# Substitutions in a minibinder against an archaeal HxlR-type protein

A leucine on a loop of the target sits where two helices of the binder converge. The target is an archaeal HTH HxlR-type domain-containing protein, and the binder is a 75-residue minibinder. All structures here, and all verdicts on whether binding rises, falls or holds, come from computation rather than measurement.

Target sequence: MVPHSHGNGVCNCPIETSMVHIGRKWSINILRDLFSGRKRFKDFLDANPKLSTKMLSARLKELERDRFIEKKVVSTTPLIAEYGLTQKGRALDRILYELSVFSINHCCDEVGRLTPAQKEKALSEVREMLGL

Starting binder: MLTDEDIDEELEEGGYIYGGDSDDDPAAQRKFARWVVREAAGRDPALAERFRRRALEKYPGLSDEYLDSVAAALQ

Here is the predicted structure of the unmutated complex.
């Protein structure tokens, strides 16, 4: 659905526009995994046990179409493809960091109760994964 | 030894990469079929047969006859 503002000159809400691309189930998980150095189709399945092969291929197709990721076929027999973040995909690094800050500070029931030192260690590890 | 799930995983990724559902694009479909034939040929005969059987189940646009014709053209 295209959002409307106050007339015929419609601009999409920037938050909604971002969520159209990264708010699909599994999309942010795959992007996170790419930041952590995972590159292979099987790597994504291993990292996300509930993710089906059909769902993974659909999400990769969508992320590639939208230019968040790119693929390189390095062998055809056996099939070996490596997936990587584009410059556009890498621009999500700060968003993933702030999601981590929010959950570490405000979602105690889900991430566990952490001491201040444990929180800083967790955030440092997130920054390292993201290249920040 | 590769499991049926391993084979299905490779077929799913190969289908995405080579356009395995491209019913209206004969060139894309032939590209995918060539990949299926070559992948099977790169394996021992029993594994090749399992791979081919599962490809035909997953992609009903393929057939034994069509894959045989593609294999013959690669000779």
């Amino acid at each position: 659905m295209v959002p409307h503002s106050h007339g015929n000159g419609v601009c999409n809400c920037p938050i909604e526009t971002s969520m159209v691309h990264i708010g699909r189930k599994w999309s942010i998980n795959i992007l996170r995994d790419l930041f952590s150095g995972r590159k292979r189709f099987k790597d994504f399945l291993d990292a996300n046990p509930k993710l089906s092969t059909k769902m993974l291929s659909a999400r990769l197709k969508e992320l590639e179409r939208d230019r968040f990721i790119e693929k390189k076929v390095v062998s055809t027999t056996p099939l070996i493809a490596e997936y990587g973040l584009t410059q556009k995909g890498r621009a999500l690094d700060r968003i993933l960091y702030e999601l981590s800050v929010f959950s570490i500070n405000h979602c105690c029931d889900e991430v566990g109760r952490l001491t201040p030192a444990q929180k800083e260690k967790a955030l440092s590890e997130v920054r390292e994964m993201l290249g920040l | 030894m590769l499991t049926d799930e391993d084979i299905d995983e490779e077929l799913e990724e190969g289908g995405y990469i080579y356009g395995g559902d491209s019913d209206d694009d004969p060139a894309a479909q032939r590209k995918f079929a060539r990949w299926v034939v070559r992948e099977a040929a790169g394996r021992d005969p029993a594994l090749a047969e399992r791979f081919r059987r599962r490809a035909l189940e997953k992609y009903p646009g393929l057939s034994d006859e069509y894959l045989d014709s593609v294999a013959a053209a690669l000779q």

That leucine is the target's L79. Initially, the binder's first helix lays E9, E10, E12, E13, Y16 and I17 across a site that also includes the target's F41, S57, E64 and Y83. Its second helix brings W35 and E39 to the target loop bearing T76, T77 and L79. Each mutant is made from, and compared with, the incumbent, meaning the best design so far. Substitutions always refer to the binder.

## E9I and Y18F

Do E9I and Y18F raise binding?

Prediction: They do, and this mutant becomes the incumbent.

In the first helix, E9 lies against the target's F41, L45 and T53. Isoleucine keeps F41 and L45, hydrophobic partners that plausibly prefer it to a carboxylate. Y18 only grazes the target, whereas F18, lacking the hydroxyl, settles against T76 and L79. The binder's E10 slips from L79. Either substitution could supply the gain.

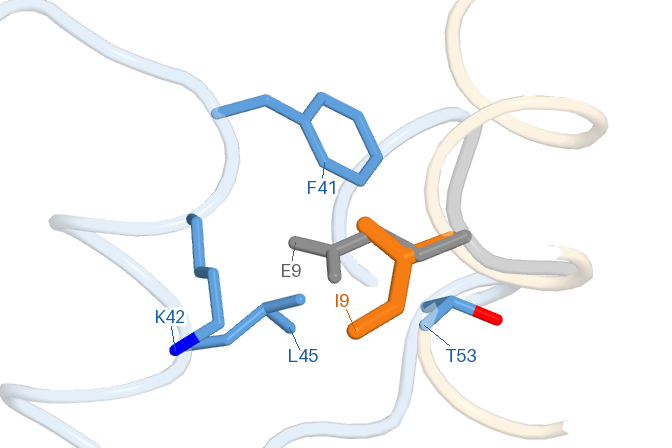
E9I beside the target's F41, K42, L45 and T53, with the old side chain gray, the new one orange and target residues blue. In every panel, a dashed line is a polar contact in that particular model; the text follows the consensus of the predictions, so the two can differ.

## F18H and W35N

Could F18H and W35N cost the binder some of its grip?

Prediction: Yes, the grip loosens greatly.

F18 and W35 both rest on the target's T76 and L79, and W35 hydrogen-bonds to the T76 backbone. The mutant cannot be placed reliably, so its contacts are unknown. Smaller, more polar side chains probably cover this loop poorly.

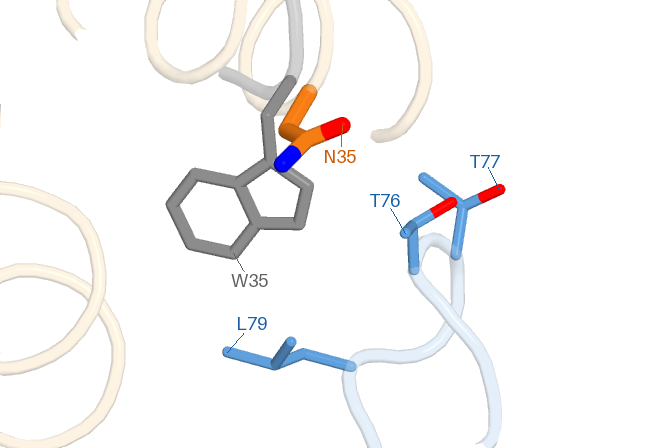
W35N laid onto the incumbent's pose, near the target's T76, T77 and L79.

## D6N, E10D and F18Y

How does binding shift, if at all, with D6N, E10D and F18Y?

Prediction: It shifts downward.

In the first helix, N6 loses a faint touch on the target's K42, and D10 stays as marginal to L79 as E10. Tyrosine at 18 again only skims the loop, and the binder's W35 stops nestling against T76. The restored hydroxyl is a reasonable suspect, though it is not tested alone.

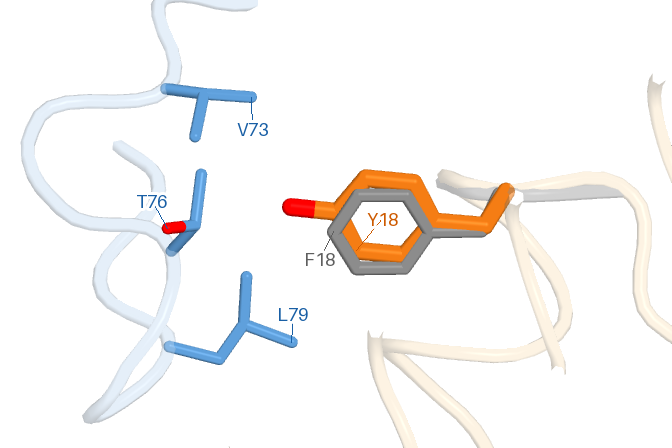
F18Y beside the target's V73, T76 and L79.

## I9E, F18Y and R38A

Do I9E, F18Y and R38A reduce the binder's affinity?

Prediction: Yes, they reduce it sharply.

E9 forms a salt bridge with the target's K42 but gives up F41, and Y18 loosens contact with T76 and L79. Position 38, in the second helix, just brushes T77 as arginine or alanine. The new salt bridge evidently cannot make up for what is lost.

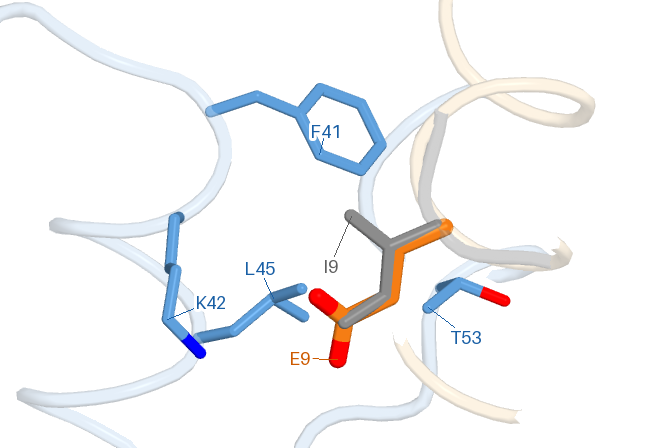
I9E among the target's F41, K42, L45 and T53.

## F18Q and E39D

Is the mutant with F18Q and E39D an upgrade over the incumbent?

Prediction: No, it is a downgrade.

D39 rests against the target's T77, where E39 only hovers along the loop. But Q18 loses L79 and hardly reaches T76, and the binder's W35 also eases off T76. Losing the aromatic ring may outweigh the closer contact at 39.

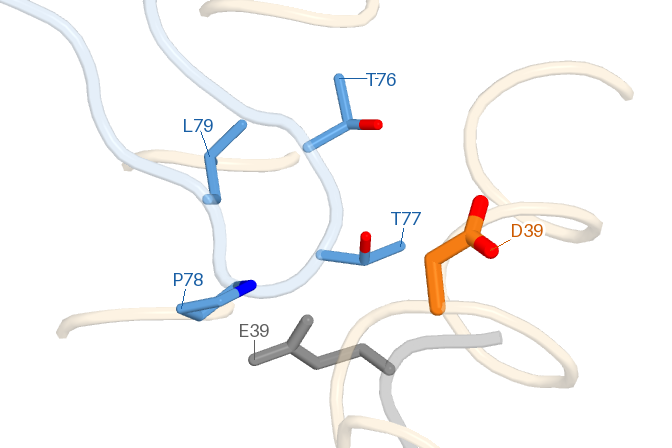
E39D along the target's T76, T77, P78 and L79.

## E12F, G14V and Y16E

Do E12F, G14V and Y16E tend to improve or spoil binding?

Prediction: They tend to spoil it badly.

All three lie in the first helix. E12 hydrogen-bonds to the target's S57, G14 sits just off L79, and Y16 lies against L60, K61, K71 and Y83 while hydrogen-bonding to E64. No dependable binding mode emerges. Phenylalanine cannot make E12's bond, valine adds bulk, and E16 could repel E64, so several causes are possible.

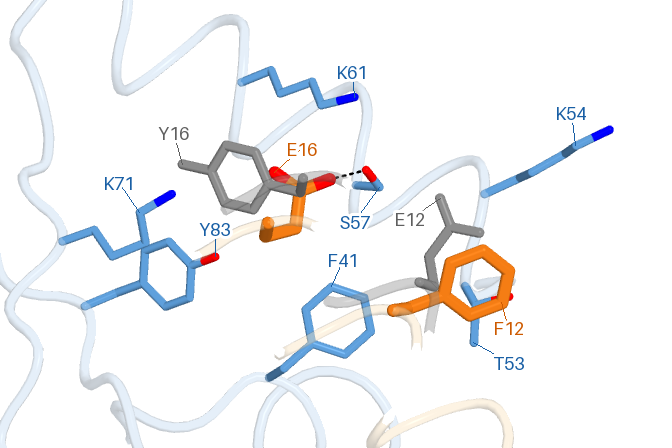
Y16E and E12F with the target's F41, T53, K54, S57, K61, K71 and Y83.

## E10L and E39Q

Do E10L and E39Q raise binding?

Prediction: They do, and both pass into the new incumbent.

Each glutamate has only a glancing contact with the target's loop. L10 now presses against L79, a natural hydrophobic pairing. Q39, whose amide can donate as well as accept, hydrogen-bonds to T77. How the credit divides is unknown.

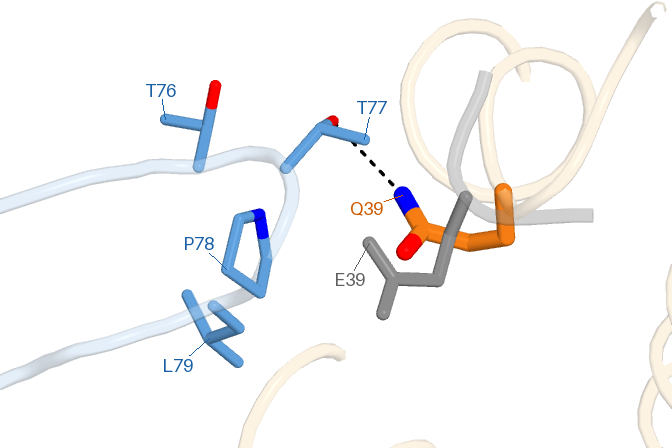
E39Q beside the target's T76, T77, P78 and L79.

## I9M, L10E and F18L

Could I9M, L10E and F18L weaken the binder's grip?

Prediction: Yes, the grip loosens.

The longer M9 keeps the target's F41 and L45 and also reaches K42 and T53. However, E10 falls back from L79, and L18 makes no lasting contact where phenylalanine meets T76 and L79. Thinner coverage of L79 is the likelier cause, and hydrophobicity alone seems insufficient at 18.

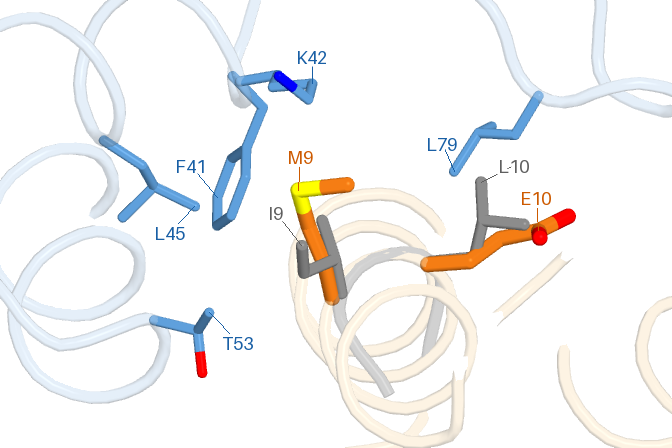
I9M and L10E with the target's F41, K42, L45, T53 and L79.

## E12Y, Y16Q and I17Q

Which way does binding move with E12Y, Y16Q and I17Q?

Prediction: It moves steeply downward.

The incumbent's E12 bonds to the target's S57, Y16 bonds to E64, and I17 leans on K71 and L79. The mutant's position on the target is too uncertain to read. Glutamines offer less nonpolar surface at 16 and 17, and tyrosine may crowd position 12.

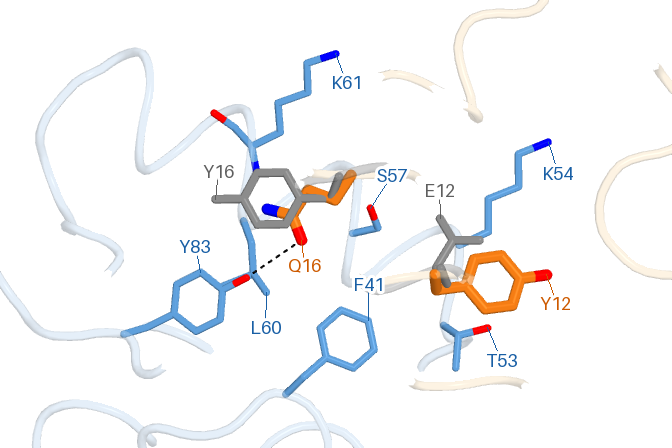
Y16Q and E12Y with the target's F41, T53, K54, S57, L60, K61 and Y83.

## I9V, I17R and R38K

Do I9V, I17R and R38K lower affinity?

Prediction: Yes, they lower it greatly.

No trustworthy placement is found. Valine shortens the side chain facing the target's F41 and L45, and lysine keeps the charge at peripheral position 38. I17R is the most drastic change chemically, putting a positive charge next to the target's K71 and hydrophobic L79, but its blame is only inferred.

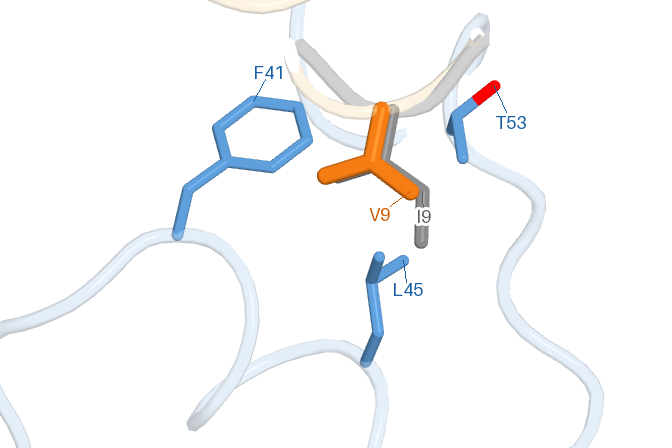
I9V laid onto the incumbent's pose, near the target's F41, L45 and T53.

## E12Y and I17Y

Are E12Y and I17Y an upgrade?

Prediction: No, they are a severe downgrade.

The binder's Y16 is retained, yet the modelled complex is again unreliable. Large rings may not fit where E12 meets the target's T53, K54 and S57, or where I17 meets K71 and L79.

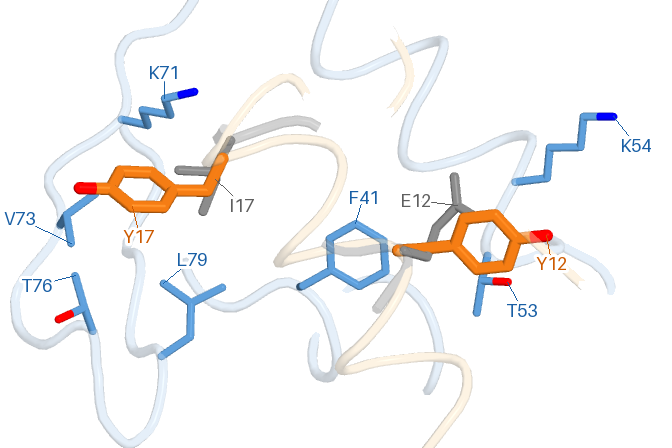
E12Y and I17Y with the target's F41, T53, K54, K71, V73, T76 and L79.

## Y16L and F18V

Do Y16L and F18V tend to help or harm binding?

Prediction: They tend to harm it considerably.

L16 keeps the target's L60 and K61 and gains F41, but loses K71, Y83 and the hydrogen bond to E64. V18 scarcely reaches L79. Neighbors shift too: the binder's E12 trades K54 for F41, I17 gains A81, and E13 loses L79 and its bond to Y83. The aromatic rings appear to help hold the helix in position.

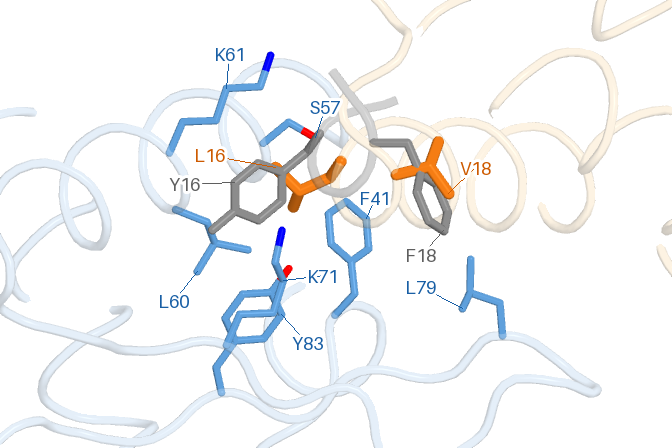
Y16L and F18V with the target's F41, S57, L60, K61, K71, L79 and Y83.

## E13Q, Y16K and I17L

Do E13Q, Y16K and I17L raise binding?

Prediction: They don't; they lower it drastically.

E13 lies against the target's F41 and L79 and hydrogen-bonds to Y83, while I17 adjoins K71 and L79. Their replacements are fairly conservative, whereas K16 removes a ring and brings positive charge near the target's K61 and K71. That makes Y16K the leading suspect, although no credible pose is available to check.

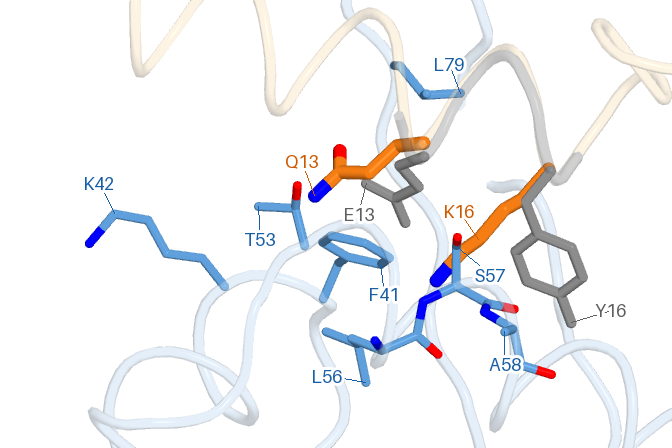
Y16K and E13Q laid onto the incumbent's pose, near the target's F41, K42, T53, L56, S57, A58 and L79.

## D21E, F51M and K58R

Could D21E, F51M and K58R cost the binder some grip?

Prediction: No, the grip tightens, and this mutant takes over as incumbent.

In a binder loop, D21's salt bridge to the target's K61 gives way to a light touch of E21 on K54. In the third helix, position 51 stays off the target, while R58 makes a hydrogen bond to T53 that lysine does not, despite approaching the like-charged K54. That bond may help, but these mixed changes do not fully explain the gain.

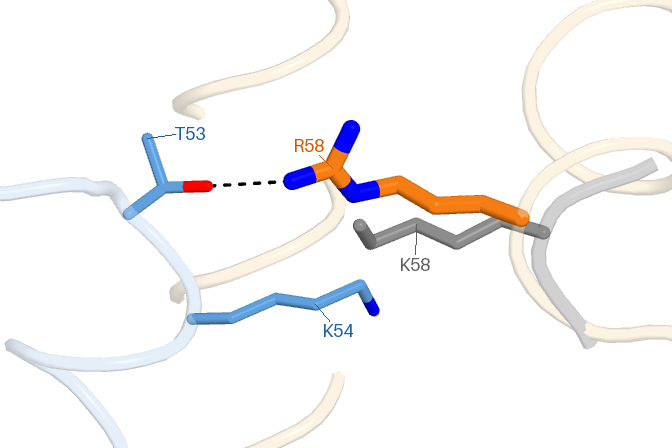
K58R beside the target's T53 and K54.

## E21H and Q39R

How does binding respond to E21H and Q39R?

Prediction: It shifts far downward.

H21 loses only a faint contact with the target's K54. R39 still lies against T77 but lacks the hydrogen bonds that the incumbent's Q39 makes to T77 and the T76 backbone. Those lost bonds are the more apparent explanation.

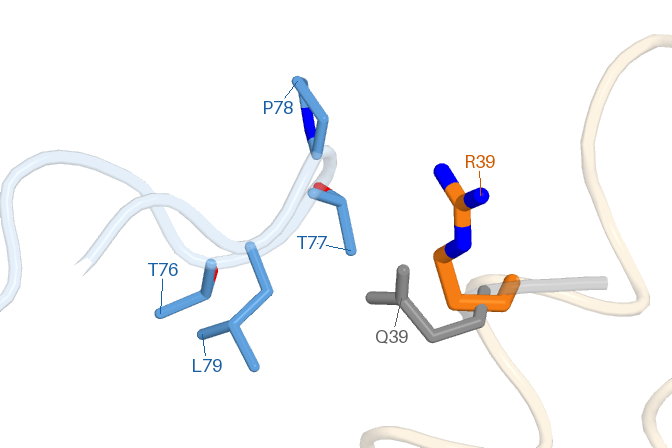
Q39R along the target's T76, T77, P78 and L79.

## D44P and E49R

Do D44P and E49R reduce affinity?

Prediction: No, they leave it about as is, and the incumbent stays.

Position 44 is in a binder loop and 49 is in the third helix. Neither engages the target before or after, which probably explains the tolerance.

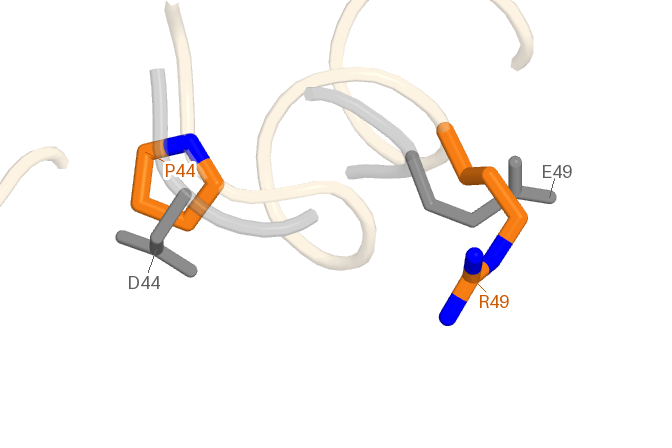
D44P and E49R, with no target residue close enough to draw.

## E12D and E21G

Do E12D and E21G make an upgrade?

Prediction: No, they are a sideways move and are not kept.

The shorter D12 leaves the target's F41 but hydrogen-bonds to T53 and the K54 backbone, and bonds to S57 through its own backbone. G21 gives up a marginal contact. The binder's Y16 draws closer to E64, and R58 gains a backbone hydrogen bond with K54. The rearranged polar contacts seem to compensate.

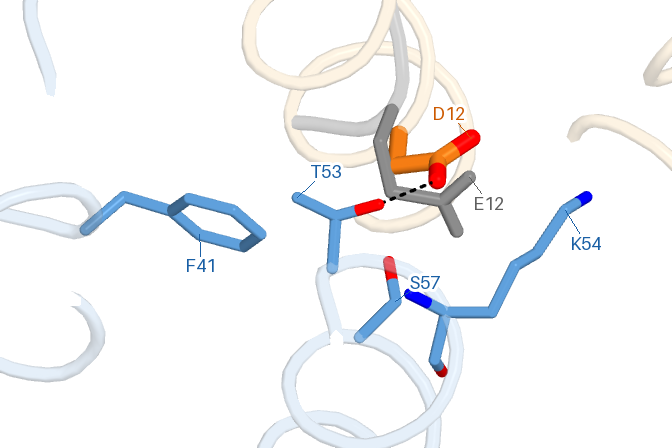
E12D among the target's F41, T53, K54 and S57.

## W35Q, R38S and Q39M

Are W35Q, R38S and Q39M likely to improve or spoil binding?

Prediction: They are likely to spoil it severely.

These second-helix positions face the target's loop, where W35 covers T76 and L79, R38 skims T77, and Q39 bonds to T76 and T77. The mutant finds no convincing placement. Removing both the indole and Q39's amide probably leaves little to hold that loop.

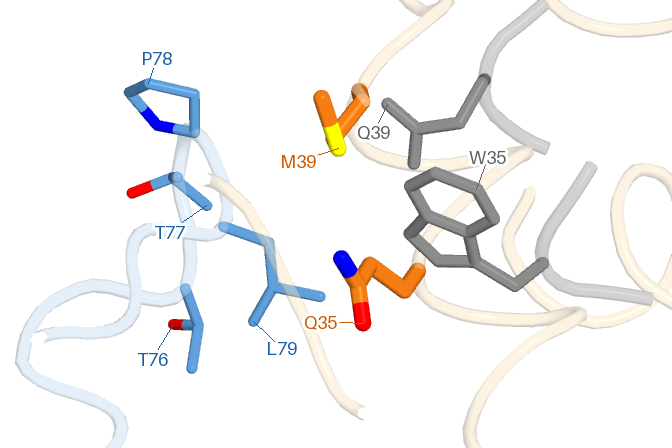
W35Q and Q39M with the target's T76, T77, P78 and L79.

## What this target wants from a binder

The best design overall carries E9I, E10L, Y18F, D21E, E39Q, F51M and K58R. It is predicted to bind far better than the starting binder, with a confidently modelled interface.

Final binder: MLTDEDIDILLEEGGYIFGGESDDDPAAQRKFARWVVRQAAGRDPALAERMRRRALERYPGLSDEYLDSVAAALQ

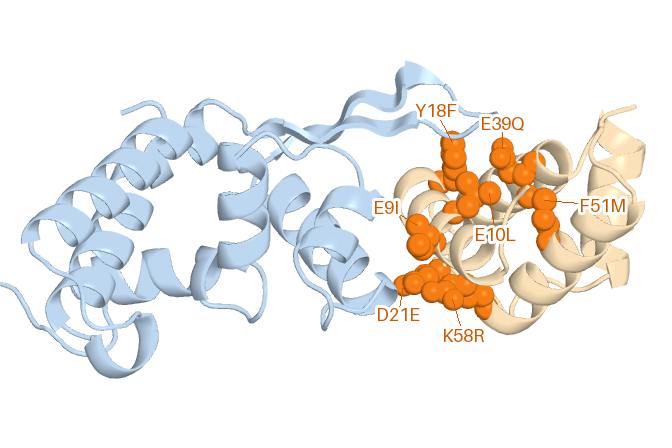
The final complex, with the target pale blue, the binder pale orange and side chains that differ from the start as orange spheres.

Every mutant combines substitutions, so preferences at single positions remain inferences. The predictions favor hydrophobic cover for the target's F41 and L45 from the binder's I9, and for L79 from L10, I17, F18 and W35. At 18, every mutant that replaces phenylalanine fares worse.

They also favor well-placed hydrogen bonds from binder to target: an acidic residue at 12 to S57, E13 to Y83, Y16 to E64, W35 to the T76 backbone, Q39 to T76 and T77, and perhaps R58 to T53. Binder positions 44 and 49 appear tolerant.

The predictions argue against replacing the rings at 16, 18 or 35, putting large aromatics at 12, or exchanging I17 for something polar or bulky. Nor do they favor returning to glutamate at 9 or 10, or giving up the amide at 39.